# Recognizing a strand edge and its neighboring patches on a methyltransferase-domain protein

An exposed strand edge offers hydrogen bonds that water already satisfies. A binder must replace that water with well-aligned partners while also accommodating the nonpolar and charged side chains nearby. This is the problem posed by a site on the methyltransferase type 11 domain-containing protein of Candidatus Methanosuratincola, approached here with an 80-residue minibinder.

Target sequence: MKTRIAEDYNATAGIYDMRYREEQQLKIGFLLNRVRLRDGDTVIDAGCGTGLLLESVSERAKAWLVGIDSSIGMLREAKRKGIEADLVLGDVENMPFKDGVADAAFSVSVIQLAENPERAISEIRRITKAGGAIGISYLKRAGIEPPLAAGIRAAVHASETLKDIFITGFRED

Starting binder: EIANILYFNRKISLVVWSHSDDENFKMRLRKNGKSKMKVVDEDDDVEDVAKELIIELFGFDEDTKDEEVEKLLKELFKIN

Predicted starting complex, target first:
């Protein structure tokens, strides 16, 4: 009985993971369809998880892919999957990247998990080059104010079918 | 090179990263211009590797309080 319960749990988790992945892919597509990526870009995904966004970027451009996440388990899974990206263990509220190193920076449904979402947004801006692309999403119910005054020139989108608010644009200066 | 976009603007810093060509992660602890680096294998506990680097680079011995090492570990990892 205990072994059977554990096996049932694993089967349910597998189905849950597939549906989670599909939802994340829709959010990723929403952002990437609204941001221009070029070959040779440096792309940083803040809160990259197992690398779903980075995989999608690789299908669109020959970019230098960099992911950062606070979970070593997520990064190890990204590695096991063979994601061709440089991976960094770190906190999106205090990333160990120099200023202005990314041509494009992304964060998909991550900043609502931060202790201070405004700090996470500031860090995403900081690591992005002037004129560099920024794509951020976060859950609607998180109540986070769009960062329109934070040196990011962006459009704010509310999808009718997705649970996130989406911000696409570029670092102003 | 990923190391070129990482920064260390403190007296001490700890960075864990993996280059796309590498199988394993690496961990580098930097203190006052000195640094030490270790490979982090798939089975390694990242916190244990960090503690080893802290002990080695700070010159700590067995008498050092675990609390002191843990405090450094939390600050370096930014983990509450």
């Amino acid at each position: 009985m205990k072994t059977r319960i554990a096996e049932d749990y694993n089967a349910t988790a597998g189905i849950y993971d597939m549906r989670y992945r599909e939802e994340q892919q829709l959010k990723i597509g929403f952002l990437l369809n609204r941001v221009r990526l070029r070959d040779g870009d440096t792309v940083i995904d803040a809160g990259c998880g197992t690398g779903l966004l980075l995989e999608s970027v690789s299908e669109r451009a020959k970019a230098w892919l960099v992911g950062i996440d606070s979970s070593i388990g997520m990064l190890r899974e990204a590695k096991r999957k063979g994601i061709e990206a440089d991976l960094v263990l770190g906190d999106v509220e205090n990333m160990p990247f120099k200023d202005g190193v990314a041509d494009a920076a992304f964060s998909v449904s991550v900043i609502q998990l931060a202790e201070n979402p405004e700090r996470a947004i500031s860090e995403i801006r900081r690591i992005t080059k002037a004129g560099g692309a920024i794509g951020i999403s976060y859950l609607k119910r998180a109540g986070i104010e769009p960062p329109l005054a934070a040196g990011i020139r962006a459009a704010v989108h509310a999808s009718e079918t997705l649970k996130d608010i989406f911000i696409t644009g570029f670092r102003e200066d | 090179e990923i190391a070129n976009i990482l920064y260390f603007n403190r007296k001490i810093s700890l960075v864990v990263w993996s280059h796309s060509d590498d199988e394993n992660f690496k961990m580098r602890l930097r203190k006052n211009g000195k640094s030490k680096m270790k490979v982090v294998d798939e089975d390694d506990d990242v916190e244990d590797v960090a503690k080893e680097l802290i002990i080695e680079l700070f010159g700590f011995d067995e008498d050092t309080k675990d609390e002191e090492v843990e405090k450094l570990l939390k600050e370096l990892f930014k983990i509450n």

All structures and outcomes are computed, with a predicted interface score judging each variant in place of an experiment.

At the start, binder Val16 and Ser18 pair with the target's backbone at Leu89 and Leu87. On one side, the binder's first helix and following loop cover a largely nonpolar target patch of Trp64, Val88, Pro96, Phe97 and Val101. On the other, binder Phe25 and an acidic loop meet the target helix bearing Ile72, Leu75, Arg76 and Lys79.

Each variant is compared with its parent, the best design so far. Substitutions come in groups, so individual effects can only be inferred. Residues are the binder's unless assigned to the target.

## Tyrosine in place of Leu6, glutamate in place of Tyr7, tryptophan in place of Asp44

This variant is inferior by the score. Tyr6 keeps leucine's contacts with target Val88 and Phe97 but loses Pro96, while Glu7 no longer lies against target Lys98. Trp44 preserves a backbone hydrogen bond to target Arg76, although Glu42 loses its own. Thinner coverage of the nonpolar patch may outweigh a new bond from Arg10 to target Asn94.

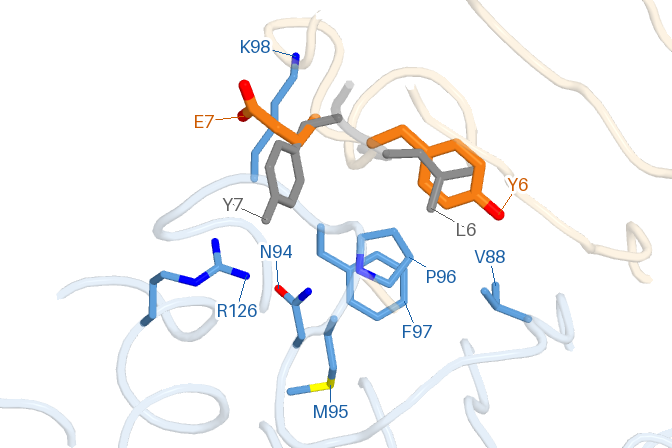
Tyr6 and Glu7 near target Val88, Pro96, Phe97 and Lys98, with old side chains gray, new ones orange and target residues blue. Only one of the repeated predictions is pictured each time, with dashes for its possible hydrogen bonds; only those that persist from model to model count as bonds in the text.

## Histidine in place of Ile5, methionine in place of Trp17, tryptophan in place of Asp44

These substitutions are predicted to be very damaging. His5 retains the backbone bond to target Lys98 but gives up isoleucine's packing with target Trp64 and Phe97, a surface probably ill suited to a polar ring. Met17 still meets target Val88, whereas Trp44 loses the bond to target Arg76.

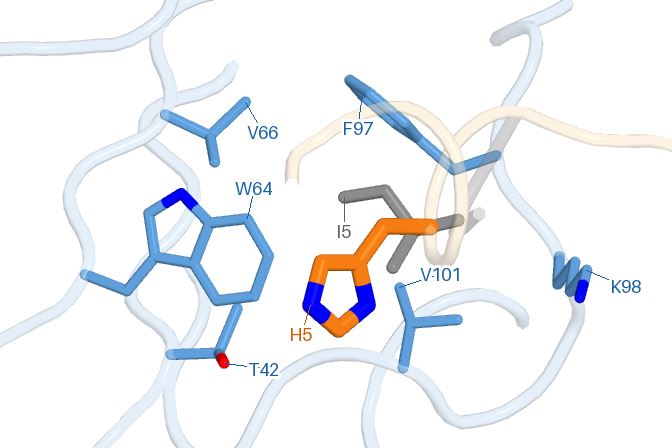
Histidine in place of Ile5, near target Trp64, Phe97 and Val101.

## Leucine in place of Tyr7, proline in place of Ser20, isoleucine in place of Met27

The combination is predicted to be tolerated, and the parent stays. Leu7 trades tyrosine's backbone bond to target Pro96 for packing against target Val88, Pro96 and Phe97. Pro20, lacking an amide hydrogen, touches target Asp86 without serine's bond, and position 27 remains off the interface. Gains and losses appear to balance.

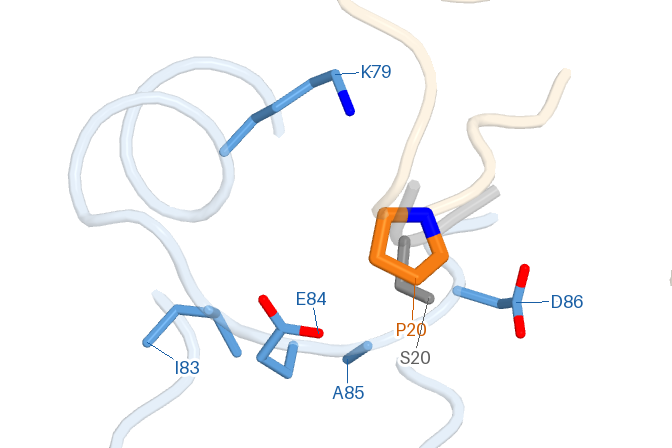
Proline in place of Ser20, beside target Glu84, Ala85 and Asp86.

## Glutamine in place of Ile2, isoleucine in place of Leu6, arginine in place of Val40

A much weaker binder is expected, and no reliable complex emerges. In the parent, Ile2 rests against target Asp86, Leu6 covers the nonpolar patch, and Val40 grazes target Arg76. Arginine at 40 could repel that residue, but without a dependable structure the cause is unresolved.

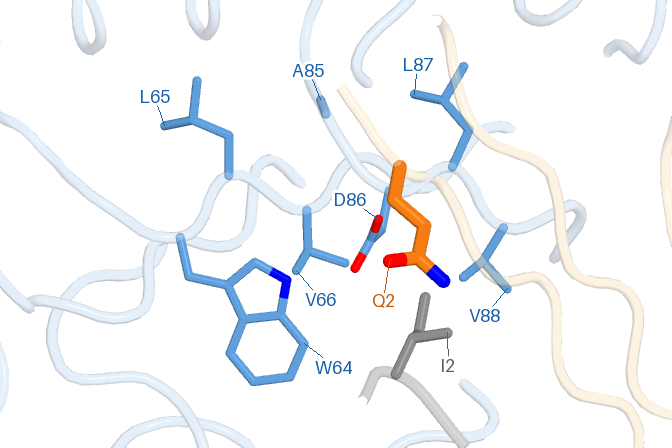
Glutamine in place of Ile2, overlaid on the parent's pose near target Trp64 and Asp86.

## Arginine in place of Tyr7, arginine in place of His19, glutamine in place of Val40

This set is predicted to diminish binding sharply, leaving the binder's placement uncertain. The parent's Tyr7 lies against target Lys98, and His19 bonds through its backbone to target Lys79. Both arginines would therefore bring positive charge toward a lysine, a plausible penalty.

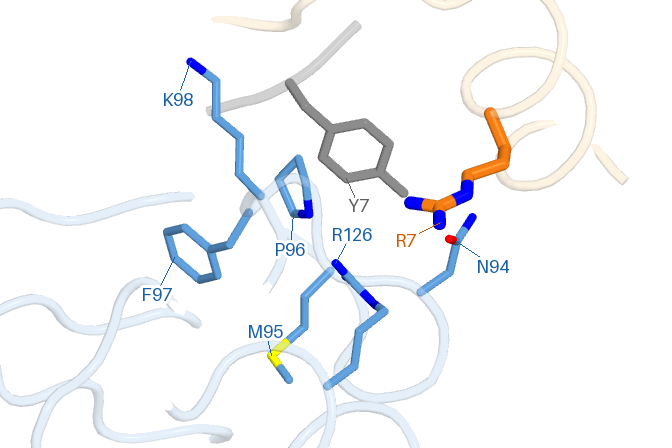
Arginine in place of Tyr7, overlaid on the parent's pose near target Pro96 and Lys98.

## Tyrosine in place of Ser18, isoleucine in place of Ser20, threonine in place of Lys78

The variant is far inferior by the score and has no trustworthy pose. The parent's serines make hydrogen bonds with target Lys79, Leu87 and Asp86, while Lys78 is peripheral. Enlarging both serines at once may crowd the end of the paired strands.

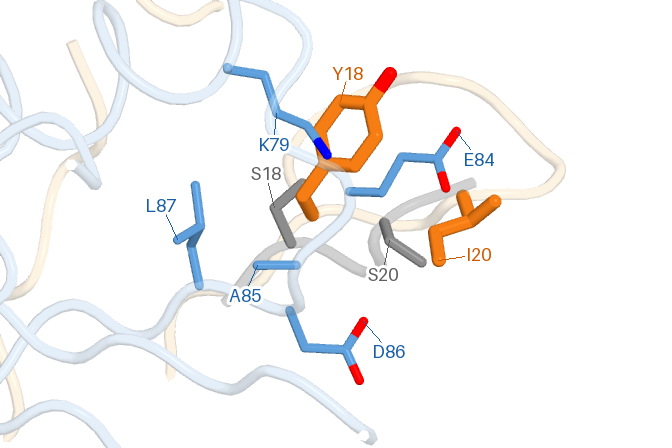
Tyr18 and Ile20, overlaid on the parent's pose near target Lys79, Asp86 and Leu87.

## Phenylalanine in place of Ile5, methionine in place of Ser18, tryptophan in place of Asp41

These changes are predicted to be harmless, though not enough to displace the parent. Phe5 keeps target Trp64 and Val101 covered, exchanging Phe97 for Thr42. Met18 loses serine's bond to target Lys79 but maintains the strand pairing, and Trp41 retains the backbone bond to target Arg76. Main-chain bonds can evidently survive substantial changes of side chain.

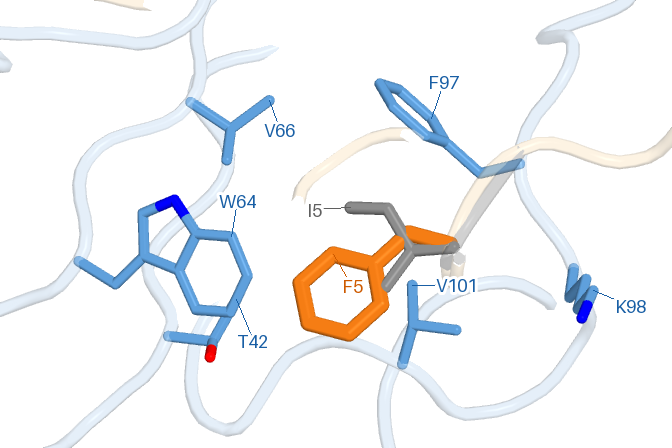
Phenylalanine in place of Ile5, near target Thr42, Trp64 and Val101.

## Tyrosine in place of Ile5, valine in place of Trp17, alanine in place of His19

The prediction is strongly harmful, with no convincing arrangement of the two chains. Since phenylalanine is accommodated at 5, tyrosine's hydroxyl may be unwelcome on the nonpolar patch. Shrinking Trp17, which covers target Val88, or altering the His19 loop beside target Lys79 could equally be responsible.

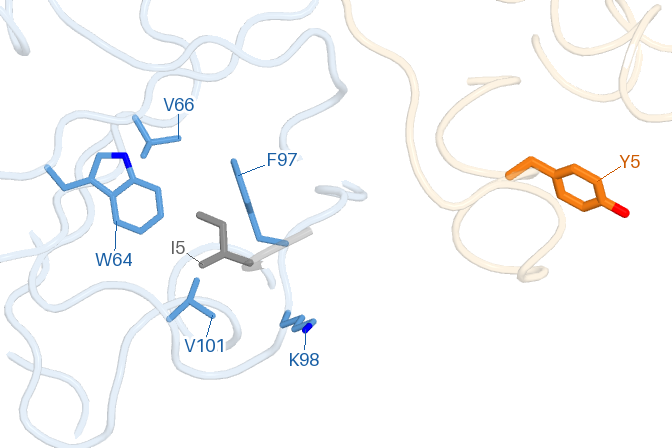
Tyrosine in place of Ile5, overlaid on the parent's pose near target Trp64, Phe97 and Val101.

## Isoleucine in place of Leu6, glutamine in place of Asp41, glycine in place of Lys78

The variant is about level by the score, so the parent is retained. Ile6 only brushes target Pro96 and Phe97, where leucine packs closely. Gln41 keeps the backbone bond to target Arg76, and Gly78 stays marginal. A new bond from Phe77 to target Thr3 may offset the looser packing.

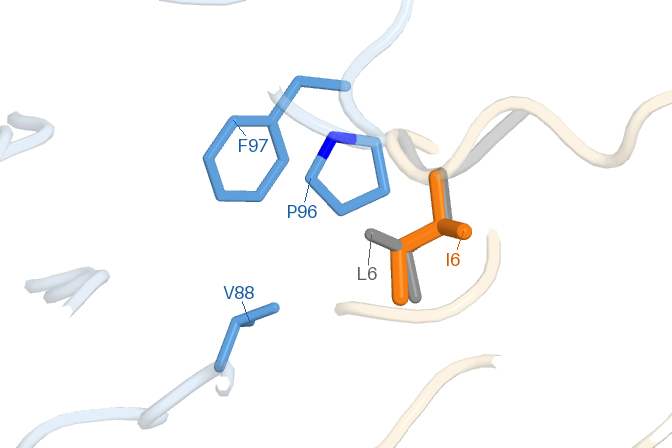
Isoleucine in place of Leu6, near target Val88, Pro96 and Phe97.

## Arginine in place of Leu6, histidine in place of Ser20, tyrosine in place of Phe25

A weaker binder is expected. Arg6 makes only glancing contact with the nonpolar patch, and Ile5 leaves target Trp64. His20 adds a hydrogen bond to target Asp86, while Tyr25 bonds to the backbone of target Leu75 but loses Ile72. The added polar bonds apparently cannot repay the lost packing.

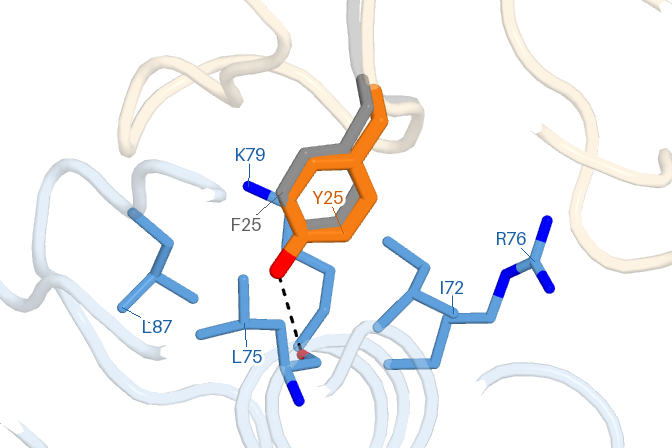
Tyrosine in place of Phe25, near target Ile72, Leu75, Arg76 and Lys79.

## Phenylalanine in place of Tyr7, lysine in place of Phe8, proline in place of Glu23

This combination is predicted to boost binding and becomes the parent. Phe7, free of a hydroxyl, settles against target Val88, Pro96 and Phe97. Lys8 replaces a residue with no stable contact, takes over the backbone bond to target Pro96 and adds a bond to the backbone of target Met95, despite the like charge of target Arg126 nearby. Leu6 now reaches target Trp64 and Val66, while Ile5 cedes contacts and Pro23 remains peripheral.

Leucine at 7 makes similar contacts without a net gain, so the advantage may lie in having both nonpolar packing at 7 and hydrogen bonding at 8.

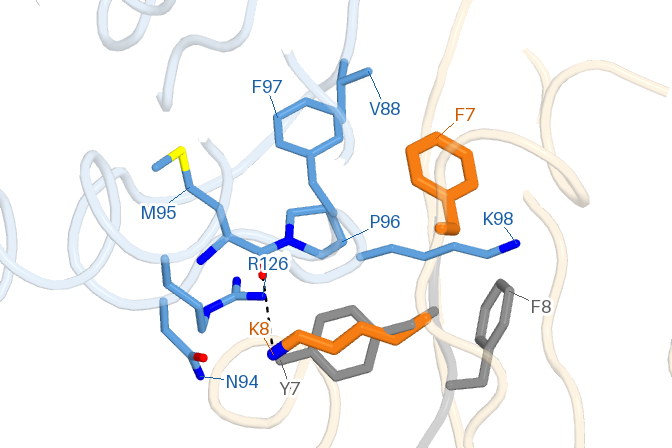
Phe7 and Lys8 near target Val88, Met95, Pro96, Phe97 and Arg126.

## Serine in place of Leu6, isoleucine in place of Phe7, glycine in place of Lys8

The substitutions are predicted to be severely damaging. None of the three new residues holds a stable contact, so the packing across the nonpolar patch disappears along with the bonds to target Met95, Pro96 and Lys98. Smaller side chains and a more flexible backbone probably release the whole segment.

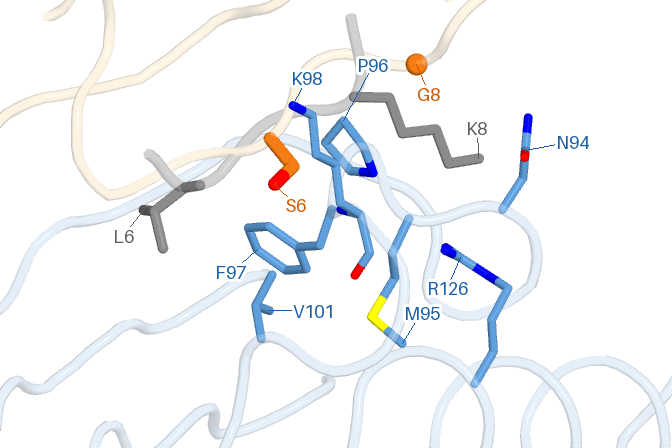
Ser6 and Gly8 near target Met95, Pro96, Phe97 and Lys98.

## Proline in place of Val15, glutamate in place of Ser18, isoleucine in place of Phe25

This variant is far inferior by the score, and its docking is unresolved. Proline may distort the strand just before Val16 pairs with target Leu89. Isoleucine may also fail to span target Ile72, Leu75 and Leu87 as Phe25 does. Whether Glu18 can replace serine's bond to target Lys79 is unknown.

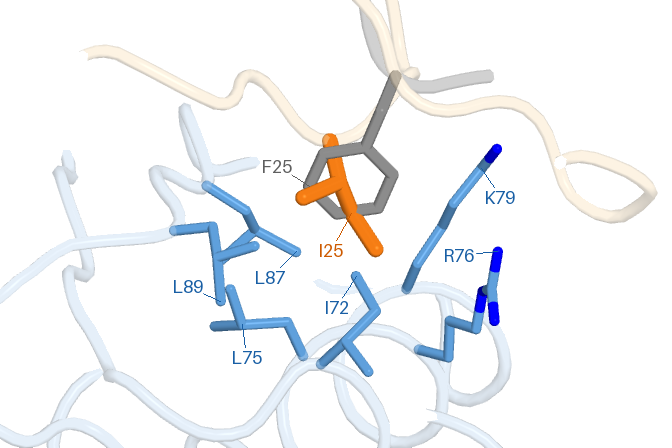
Isoleucine in place of Phe25, overlaid on the parent's pose near target Ile72, Leu75 and Leu87.

## Asparagine in place of Ser18, proline in place of Lys65, asparagine in place of Ile79

All three together are predicted to be tolerated, and the parent is unchanged. Asn18, small and polar like serine, reproduces the bonds to target Lys79 and Leu87. His19 switches its bonding from target Lys79 to Asp86. Binder positions 65 and 79 contribute little contact before or after.

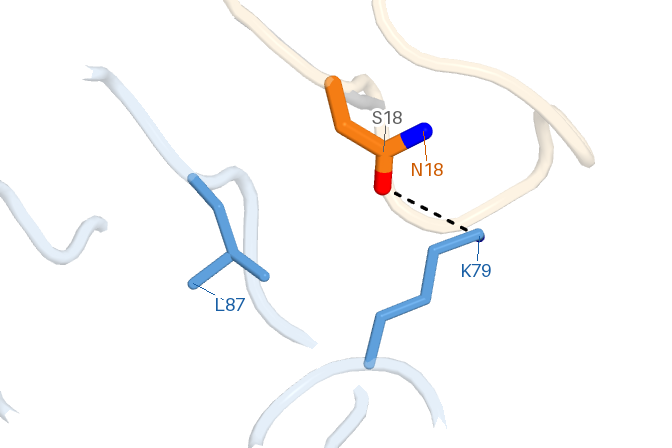
Asparagine in place of Ser18, beside target Lys79 and Leu87.

## Histidine in place of Phe7, methionine in place of Lys8, leucine in place of Val16

A far weaker binder is expected. His7 bonds to the backbone of target Pro96 but abandons phenylalanine's packing, Met8 disengages, and Leu6 leaves target Trp64 and Val66. Leu16 preserves valine's contacts with target Leu89, which points to the loop as the likelier source of the loss.

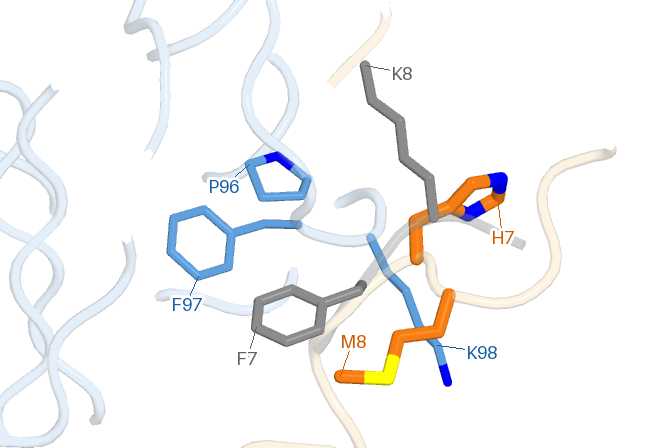
His7 and Met8 near target Pro96, Phe97 and Lys98, with the parent overlaid on the variant's pose.

## Arginine in place of Ile2, isoleucine in place of Ala3, glutamate in place of Lys74

These substitutions are predicted to be advantageous and are carried forward. Arg2 still lies against target Trp64 and turns a simple contact with target Asp86 into a salt bridge. Ile3 reaches target Val66 and Val88, where alanine makes no lasting contact, while Leu6 trades target Val66 and Phe97 for Val101. Position 74 stays off the interface, so charge pairing and added nonpolar bulk are the likely contributors.

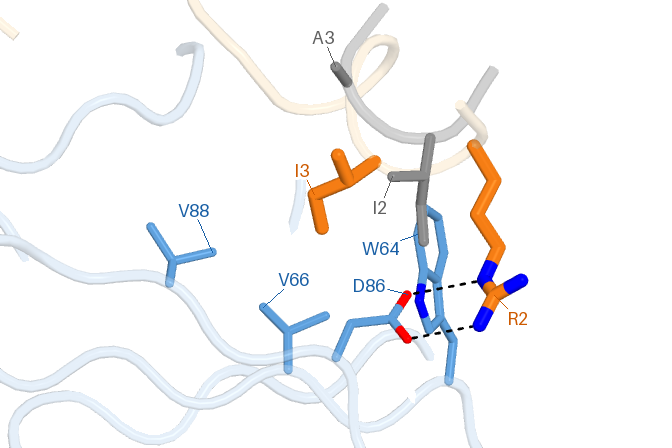
Arg2 and Ile3 near target Trp64, Val66, Asp86 and Val88.

## Leucine in place of Arg2, tyrosine in place of Phe7, aspartate in place of Asn32

The set is predicted to diminish binding greatly, and the parent stands. Leu2 keeps some packing but cannot form the salt bridge, and Ile3 loses both target valines. Tyr7 gains hydrogen bonds to target Met95, Pro96 and Arg126 but leaves Val88, and position 32 remains uninvolved. The new bonds seem a poor exchange for the ion pair and packing.

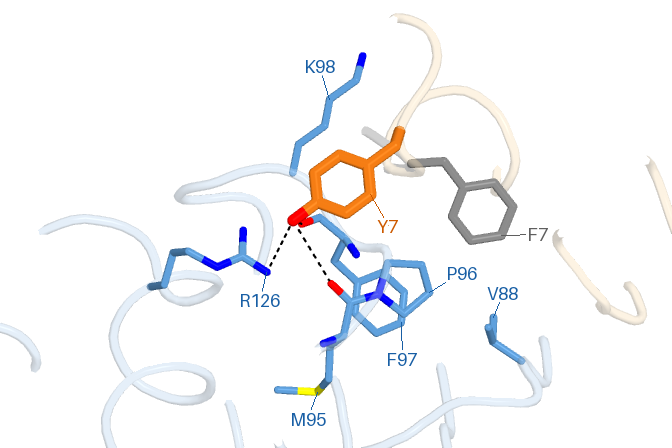
Tyrosine in place of Phe7, near target Val88, Met95, Pro96 and Arg126.

## Isoleucine in place of Arg2, aspartate in place of Leu6, proline in place of Lys11

This variant is predicted to be very harmful, and the pose shifts. Asp6 loses all of leucine's contacts, consistent with the cost of burying a carboxylate. Ile2 gives up the salt bridge and assumes Leu6's contacts with target Lys98 and Val101, while Phe7 leaves target Val88. Pro11, like lysine, makes no stable contact.

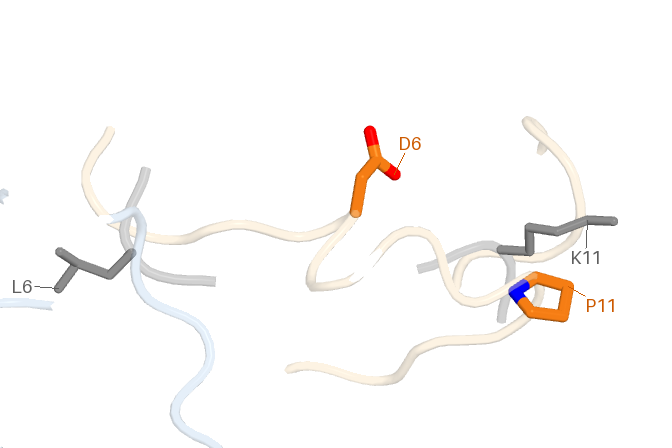
Asp6 and Pro11, with the parent overlaid on the variant's pose.

## What the target asks of a binder

The best design carries Arg2, Ile3, Phe7, Lys8, Pro23 and Glu74. It is far superior to the start by the score, and its interface is modelled with confidence.

Final binder: ERINILFKNRKISLVVWSHSDDPNFKMRLRKNGKSKMKVVDEDDDVEDVAKELIIELFGFDEDTKDEEVEKLLEELFKIN

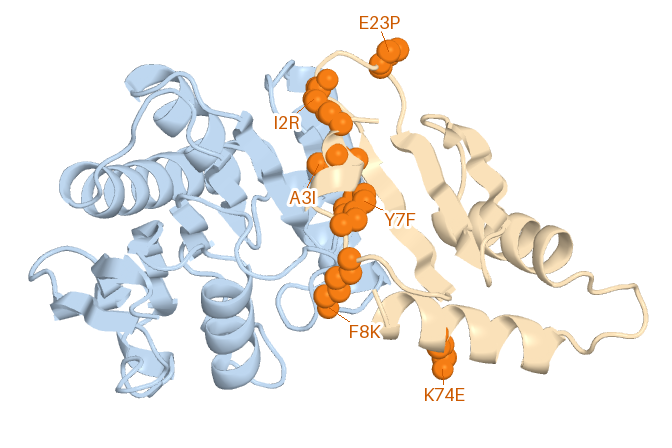
The final complex, with the target pale blue, the binder pale orange and side chains that differ from the start as orange spheres.

The predictions favor nonpolar side chains at binder positions 3, 5, 6 and 7, covering target Trp64, Val66, Val88, Pro96, Phe97 and Val101. Polar partners belong at the rim: arginine at 2 for target Asp86, and lysine at 8 for the backbone of target Met95 and Pro96.

They also favor intact strand pairing through positions 16 and 18, with serine, asparagine or methionine accommodated at 18, and phenylalanine at 25 against the target helix. Position 41 bonds to target Arg76 through its backbone and accepts varied side chains.

The choices to avoid, on these grouped comparisons, are polar or charged residues at 5 and 6, loss of the salt bridge at 2, and hydrogen bonds gained at the expense of nonpolar packing.